Side-chain swaps in a minibinder for a Streptomyces CGNR protein

The target is a zinc finger CGNR domain-containing protein from Streptomyces.

Target sequence: MGSEQETASWKDPADVVVDFVNTRADGAGHIERFGSGADLLRWARERDLLDDGAAVTDFDVLAARELREALRTVLLSHTDGQQTAALADAHERLRAASDRYPVRAVVAAGRVRLVPVAGGVPGLLGTVLAAAAETAHRDEWAWVKACSSPKCLYAFRDRTRNHSGRYCSPRCGSRMSMQALRERNKEDRA

Starting binder sequence: VTYSDAQYDFLVGLAKRVRSDEERRDLAAALRKFARQDPDFARIMRERFAQNGLDYDEFMRGA

The predicted pose of the binder on its target:
Amino acid sequence: MGSEQETASWKDPADVVVDFVNTRADGAGHIERFGSGADLLRWARERDLLDDGAAVTDFDVLAARELREALRTVLLSHTDGQQTAALADAHERLRAASDRYPVRAVVAAGRVRLVPVAGGVPGLLGTVLAAAAETAHRDEWAWVKACSSPKCLYAFRDRTRNHSGRYCSPRCGSRMSMQALRERNKEDRA
Amino acid sequence: VTYSDAQYDFLVGLAKRVRSDEERRDLAAALRKFARQDPDFARIMRERFAQNGLDYDEFMRGA
């Protein structure tokens, strides 16, 4: 069995969304977790989202990656506040995903939970959508963001006092500051 | 393996959102794999692409 800290990563619905989005390869050394059905199954089993006998198809991989990219686009808009065509498209894709991966409310023992209707990968994707909805119900959705560094785009939770975080880490912030300085110096010499 | 109407609609949607040749090649490779698994896949996708203003054979070329 995993430790309490393994199950703690799923205690907070925002962490579910962050963990799912951060399966993407980037220019900062992160590897693609959804490269194949076997990769997706491995990632999901580590999190108890699929059992050992679950079939994971190449179609499922495409579906998981598509949802991830739509979510990442929305998370980036929380950082920069821009209303782009890409954001409008991402919202359309998320609306369509809600039809494909339905969730239902379970009201029991004085609690309300959102659970997926389907099993398998469609159910896993429904769990991610449920986590996004629960994050929004907690008034935390705006503070789940994607890093403003174009080579990174890693999802993070903005824990800054003023909710002004733009980078997933101090490292990405320092890199962008140095790039801005170099661009100013280049323009000054022109 | 057979695919539903909803799955074909999903795949056409992915093709419509492709923004680079790298993305096109990656999707085309997956579609080629599906075509090997289902003898009707390419025929159906060709029809669905055409209905959406896309050319399946052009999309698949060189991938």
């Amino acid at each position: 069995m995993g430790s309490e800290q393994e199950t703690a990563s799923w205690k907070d619905p925002a962490d579910v969304v962050v963990d799912f989005v951060n399966t993407r390869a980037d220019g900062a050394g992160h590897i693609e977790r959804f490269g194949s059905g076997a990769d997706l199954l491995r990632w999901a089993r580590e999190r108890d989202l699929l059992d050992d006998g679950a079939a994971v198809t190449d179609f499922d991989v495409l579906a998981a990656r598509e949802l991830r990219e739509a979510l990442r686009t929305v998370l980036l808009s929380h950082t920069d506040g821009q209303q782009t065509a890409a954001l409008a498209d991402a919202h359309e894709r998320l609306r369509a995903a809600s039809d494909r991966y339905p969730v239902r409310a379970v009201v029991a023992a004085g609690r309300v939970r959102l659970v997926p209707v389907a099993g398998g990968v469609p159910g896993l994707l429904g769990t991610v959508l449920a986590a996004a909805a629960e994050t929004a119900h907690r008034d935390e959705w705006a503070w789940v963001k994607a890093c403003s560094s174009p080579k990174c785009l890693y999802a993070f939770r903005d824990r800054t006092r003023n909710h002004s975080g733009r980078y997933c880490s101090p490292r990405c912030g320092s890199r962008m500051s140095m790039q801005a300085l170099r661009e100013r110096n280049k323009e000054d010499r022109a | 393996v057979t695919y539903s109407d909803a799955q074909y609609d999903f795949l056409v949607g992915l093709a419509k959102r492709v923004r680079s040749d790298e993305e096109r090649r990656d999707l085309a490779a997956a579609l080629r794999k599906f075509a090997r698994q289902d003898p009707d896949f390419a025929r159906i996708m060709r029809e669905r692409f055409a209905q959406n203003g896309l050319d399946y054979d052009e999309f698949m070329r060189g991938a």

All structures and outcomes here are computed, so each verdict comes from a model of the interface and not from an experiment.

The first design makes the swaps Q7Y/R17Q in helix 1 of the starting binder, our initial baseline, and predicted binding is far weaker. In the baseline, Q7 rests against target F59, while R17 forms a salt bridge with target E66 and lies against the like-charged target R93. Tyrosine adds bulk and glutamine removes a charge, but the variant cannot be placed reliably on the target, so the cause stays open.

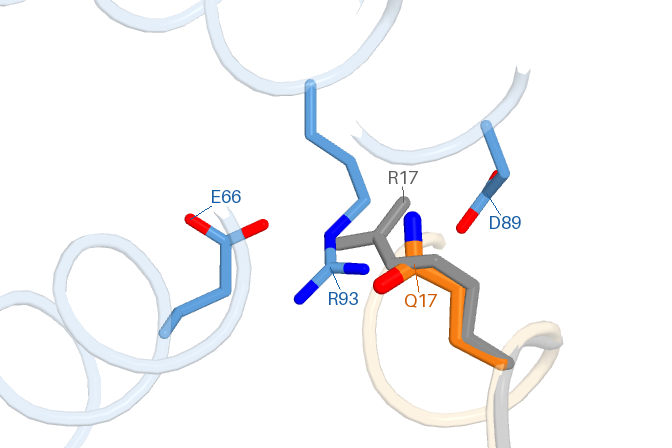
R17Q overlaid on the earlier pose, with the old side chain gray, the new one orange, and target E66, D89 and R93 blue. Throughout, dashed lines are the polar contacts of just the one model drawn; some don't hold up in repeat predictions, and the text doesn't count them.

With Q7E/L14R, predicted binding is reduced. E7 still touches target F59. L14, also in helix 1, lay against target L62 and E66; arginine gives up L62, pairs with E66 and comes near the positive target R93. Binder R17 meanwhile loses its own bridge to E66, so the design appears to sacrifice a hydrophobic contact merely to relocate a salt bridge.

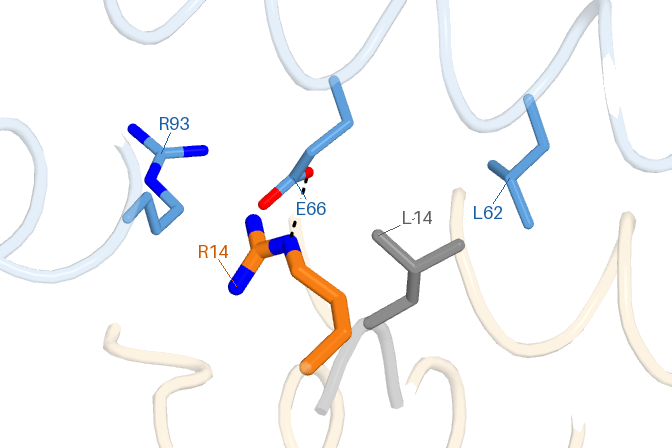
L14R with target L62, E66 and R93.

F10L/L11M, again made on the starting binder, lowers predicted affinity. The binder's F10 ring spans target F59, L62, A63, E66 and R100, and the smaller leucine no longer reaches L62. M11 keeps the contact with target F59. Elsewhere, binder R17 trades target E66 for D89, binder D26 pairs with target R65, and binder L27 meets target L62. These additions may fail to offset the lost contacts, though neither swap is tested alone.

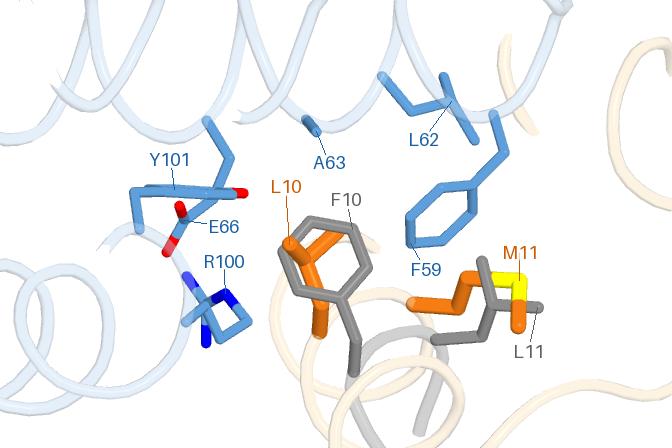
F10L/L11M with target F59, L62, A63, E66, R100 and Y101.

D9E/A30V leaves predicted binding essentially unchanged. Position 9 in helix 1 has no lasting contact with the target as either acid. Position 30 in helix 2 touches target L62 as alanine or valine, so the added methyl groups find no new partner. The starting binder remains the baseline.

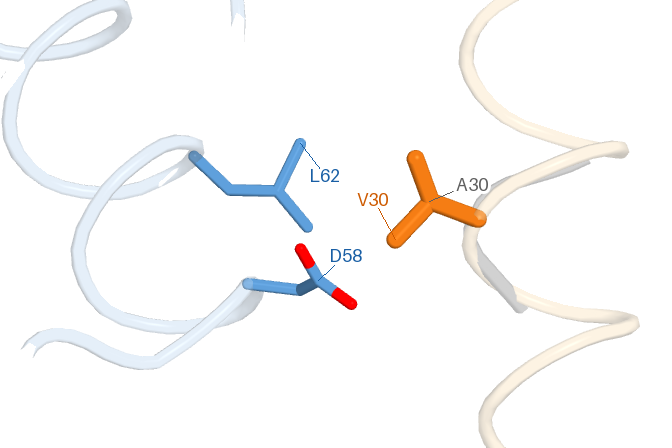
A30V with target D58 and L62.

The next design, Y3F/D26E, brings a predicted gain. Binder loop position 3 makes no consistent target contact with or without its hydroxyl. In helix 2, D26 had no regular partner, whereas E26 forms a salt bridge with target R65. Glutamate's extra methylene plausibly brings the charge within reach, although the paired swaps cannot be credited separately. Both enter the baseline.

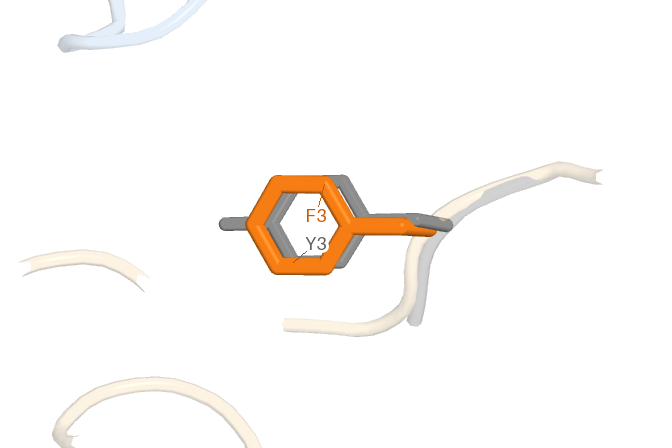
Y3F, with no target residue near enough to be drawn.

On this new baseline, F10M/F34Y causes a large predicted loss. M10 keeps target F59, L62 and A63 but lets go of E66 and R100. In helix 2, F34 lay against target D58, F59 and L62; tyrosine hydrogen bonds to the backbone of D58 and F59 but no longer packs against F59. The new hydrogen bonds may be poor compensation for nonpolar contact, since a hydroxyl must shed water to make them. Neither swap is kept.

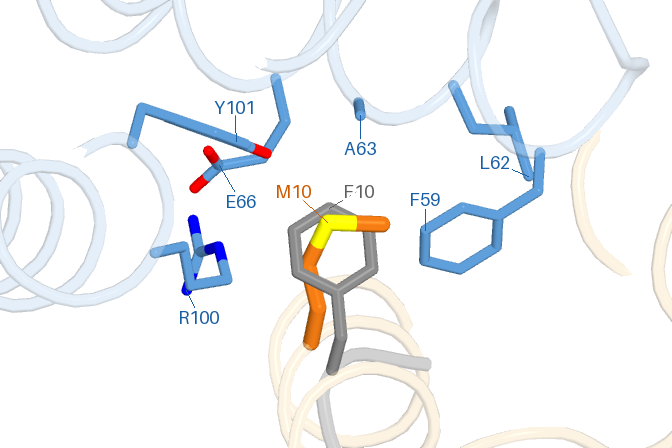
F10M with target F59, L62, A63, E66, R100 and Y101.

Predicted affinity is much lower for F3Q/G62R. These loop positions lie near opposite ends of the binder chain, and neither holds a target contact before or after the change. The contacts do not explain this result, and the baseline stands.

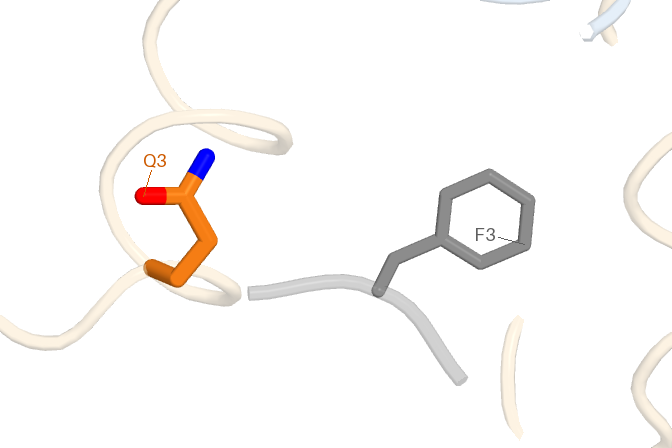
F3Q, with the old binder overlaid on the new pose and no target residue close enough to show.

A30V/L54M improves predicted binding, and both swaps are carried forward. V30 touches target L62 as alanine did, and nearby binder L27 now joins it there. Loop position 54 makes no persistent target contact as either residue. Fuller coverage of L62 could help, but A30V gave no gain alongside D9E on the earlier baseline, so valine alone cannot be assumed responsible.

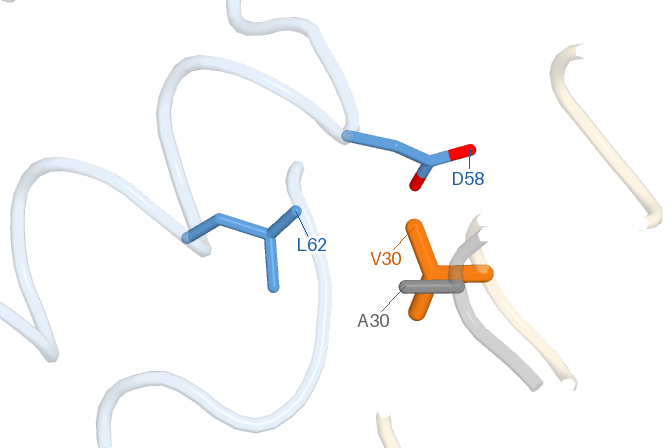
A30V beside target D58 and L62.

With Q37E/R61K, predicted affinity stays about level. Q37 in helix 2 had no stable target contact, and glutamate puts a negative charge near target D58. Loop position 61 remains out of contact. Any repulsion seems mild or is offset, and the swaps are not retained.

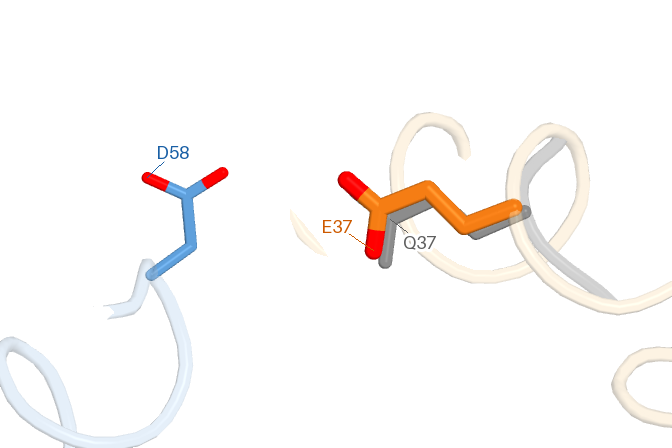
Q37E with target D58.

L11F/V30S makes predicted binding much weaker. Binder L11 touched target F59, and the larger phenylalanine reaches L62 as well. V30 sat against target L62, which the small, polar serine only grazes. Lost hydrophobic cover at position 30 is a plausible cause, though the ring at position 11 might also crowd its neighbours.

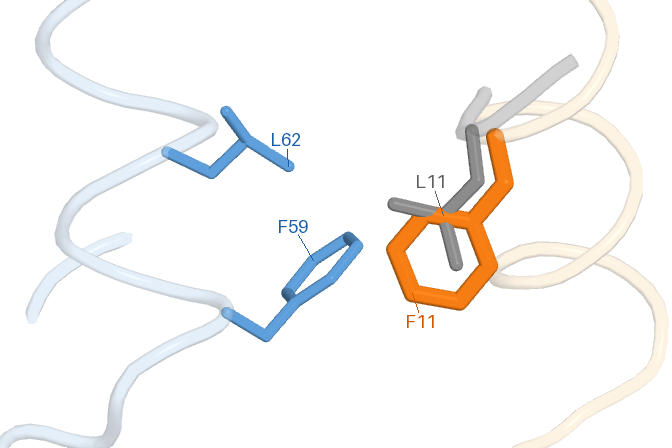
L11F with target F59 and L62.

A large predicted loss also follows F10S/L11W, and the baseline again stays in place. The model finds no dependable arrangement for this complex, so only the old contacts can guide us. Serine is too small to fill the space F10 occupied among target F59, L62, A63, E66 and R100, and tryptophan may be too bulky for the place of L11 beside target F59.

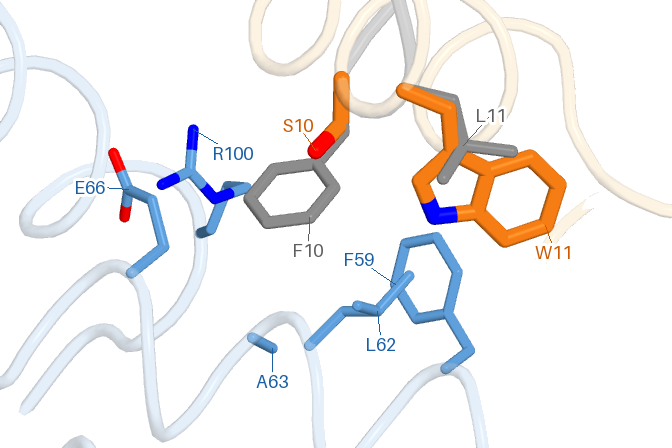
F10S/L11W overlaid on the earlier pose, with target F59, L62, A63, E66 and R100.

For F10M/V30Y, predicted binding is stronger, and this design becomes the baseline. M10 gives up target R100 but holds F59, L62, A63 and E66. Y30 keeps valine's contact with target L62 and extends to D58. Binder F3 now settles against target F59, while binder L27 leaves L62.

F10M was part of a large predicted loss when paired with F34Y. The contrast casts suspicion on Y34, or suggests that methionine needs support from a larger residue at position 30. Because the backgrounds also differ, neither reading is proven.

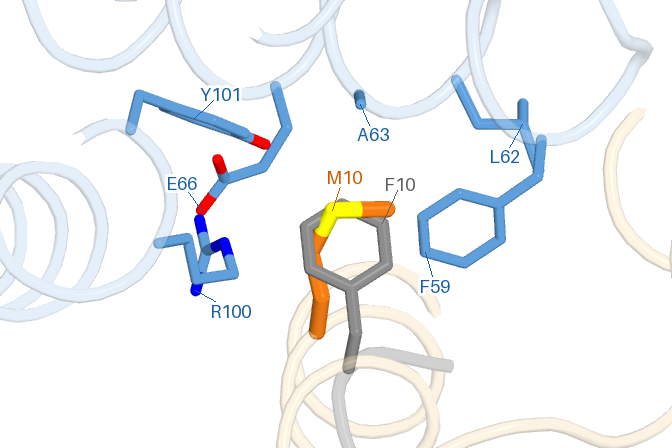
F10M among target F59, L62, A63, E66, R100 and Y101.

F3E/M10I sharply reduces predicted binding. Glutamate at position 3 loses the contact that phenylalanine made with target F59. I10 picks up target R100 but misses L62, as leucine did, which suggests that these branched side chains lack the necessary reach. Binder L27 returns to target L62, and binder R19 comes near the like-charged target R24. Weaker cover of the hydrophobic surface and added repulsion could both contribute.

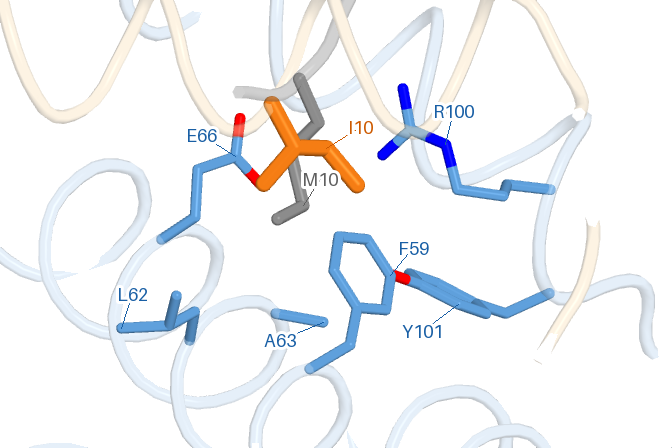
M10I with target F59, L62, A63, E66, R100 and Y101.

The design L11M/F34I has lower predicted affinity than the baseline. M11 preserves the contact with target F59, while I34 keeps target D58 and F59 but loses L62. Binder K33 also loses its salt bridge to target D58. In return, binder L27 touches target L62, and binder Y30 meets target V61 and hydrogen bonds to the backbone of target G35. These contacts apparently do not replace what the ring and the bridge supplied.

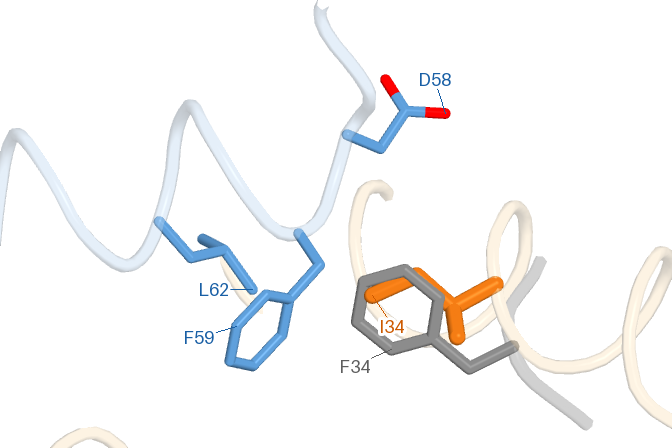
F34I with target D58, F59 and L62.

L11T/Y30G produces a large predicted loss, and the binder has no reliable position on the target. Threonine offers less nonpolar surface than L11 presented to target F59. Glycine removes the ring that covered target D58 and L62, and it tends to destabilize helices. Either lost packing or a looser helix 2 could be responsible.

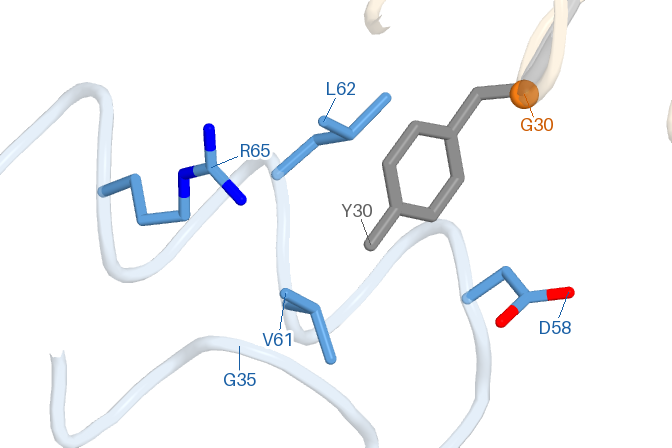
Y30G overlaid on the earlier pose, with target G35, D58, V61, L62 and R65.

With R17L/F34I, predicted binding is far weaker. In the baseline, R17 bridges to target E66 and D89. Leucine cannot form these charge pairs and, in a shifted pose, lies against target E69, A70, D89 and A90. I34 keeps target D58 and L62 but loses F59, while binder L11 gains target L62 and binder L14 gains target R65 and E69. The loss is larger than when F34I accompanied L11M, which suggests that R17 helps hold the binder in register.

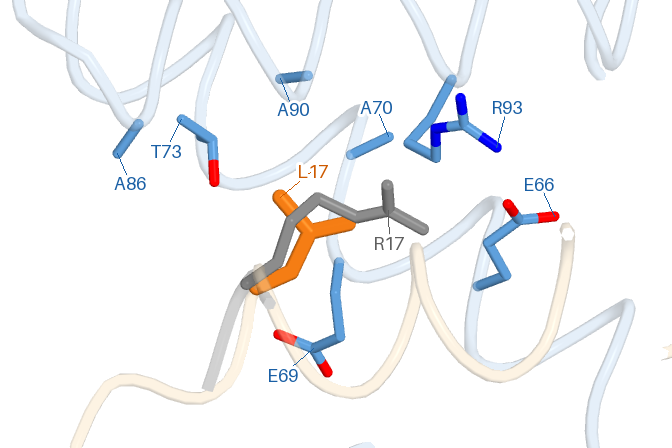
R17L, with the old binder overlaid on the new pose and target E66, E69, A70, T73, A86, A90 and R93 drawn.

The best design overall is the baseline established by F10M/V30Y. It differs from the start by Y3F/F10M/D26E/A30Y/L54M, its interface is modelled with confidence, and its predicted binding is much stronger than that of the starting binder.

Final binder sequence: VTFSDAQYDMLVGLAKRVRSDEERRELAAYLRKFARQDPDFARIMRERFAQNGMDYDEFMRGA

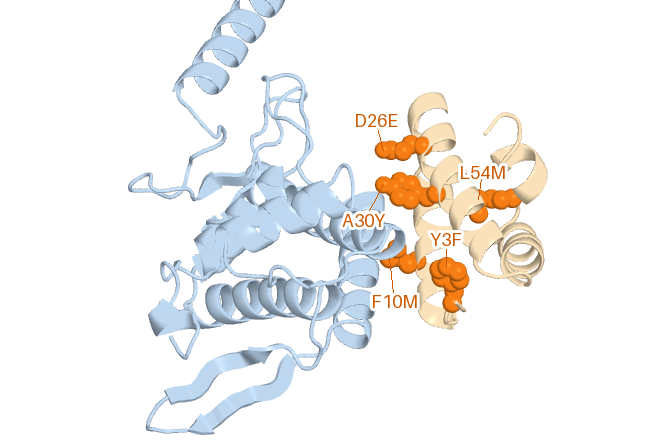
The final complex, with the target pale blue, the binder pale orange, and side chains that differ from the start as orange spheres.

The predictions favor a binder that covers target F59 and L62 with largely nonpolar side chains from two helices. Binder F3, Q7 and L11 meet F59, L14 and Y30 meet L62, and M10 and F34 touch both. The favored designs have phenylalanine or methionine at position 10, the latter together with tyrosine at 30, and they keep leucine at 11 and 14 and phenylalanine at 3 and 34. Around this patch they place complementary charges: R17 against target E66 and D89, E26 against target R65, and K33 against target D58.

Since the swaps came in pairs, the cautions are inferences. The predictions disfavor small or branched residues at binder position 10, serine or glycine at 30, tyrosine or isoleucine at 34, glutamine or glutamate at 3, arginine at 14, and removal of the positive charge at 17. They favor adding polar contacts at the rim while the hydrophobic cover of target F59 and L62 stays intact.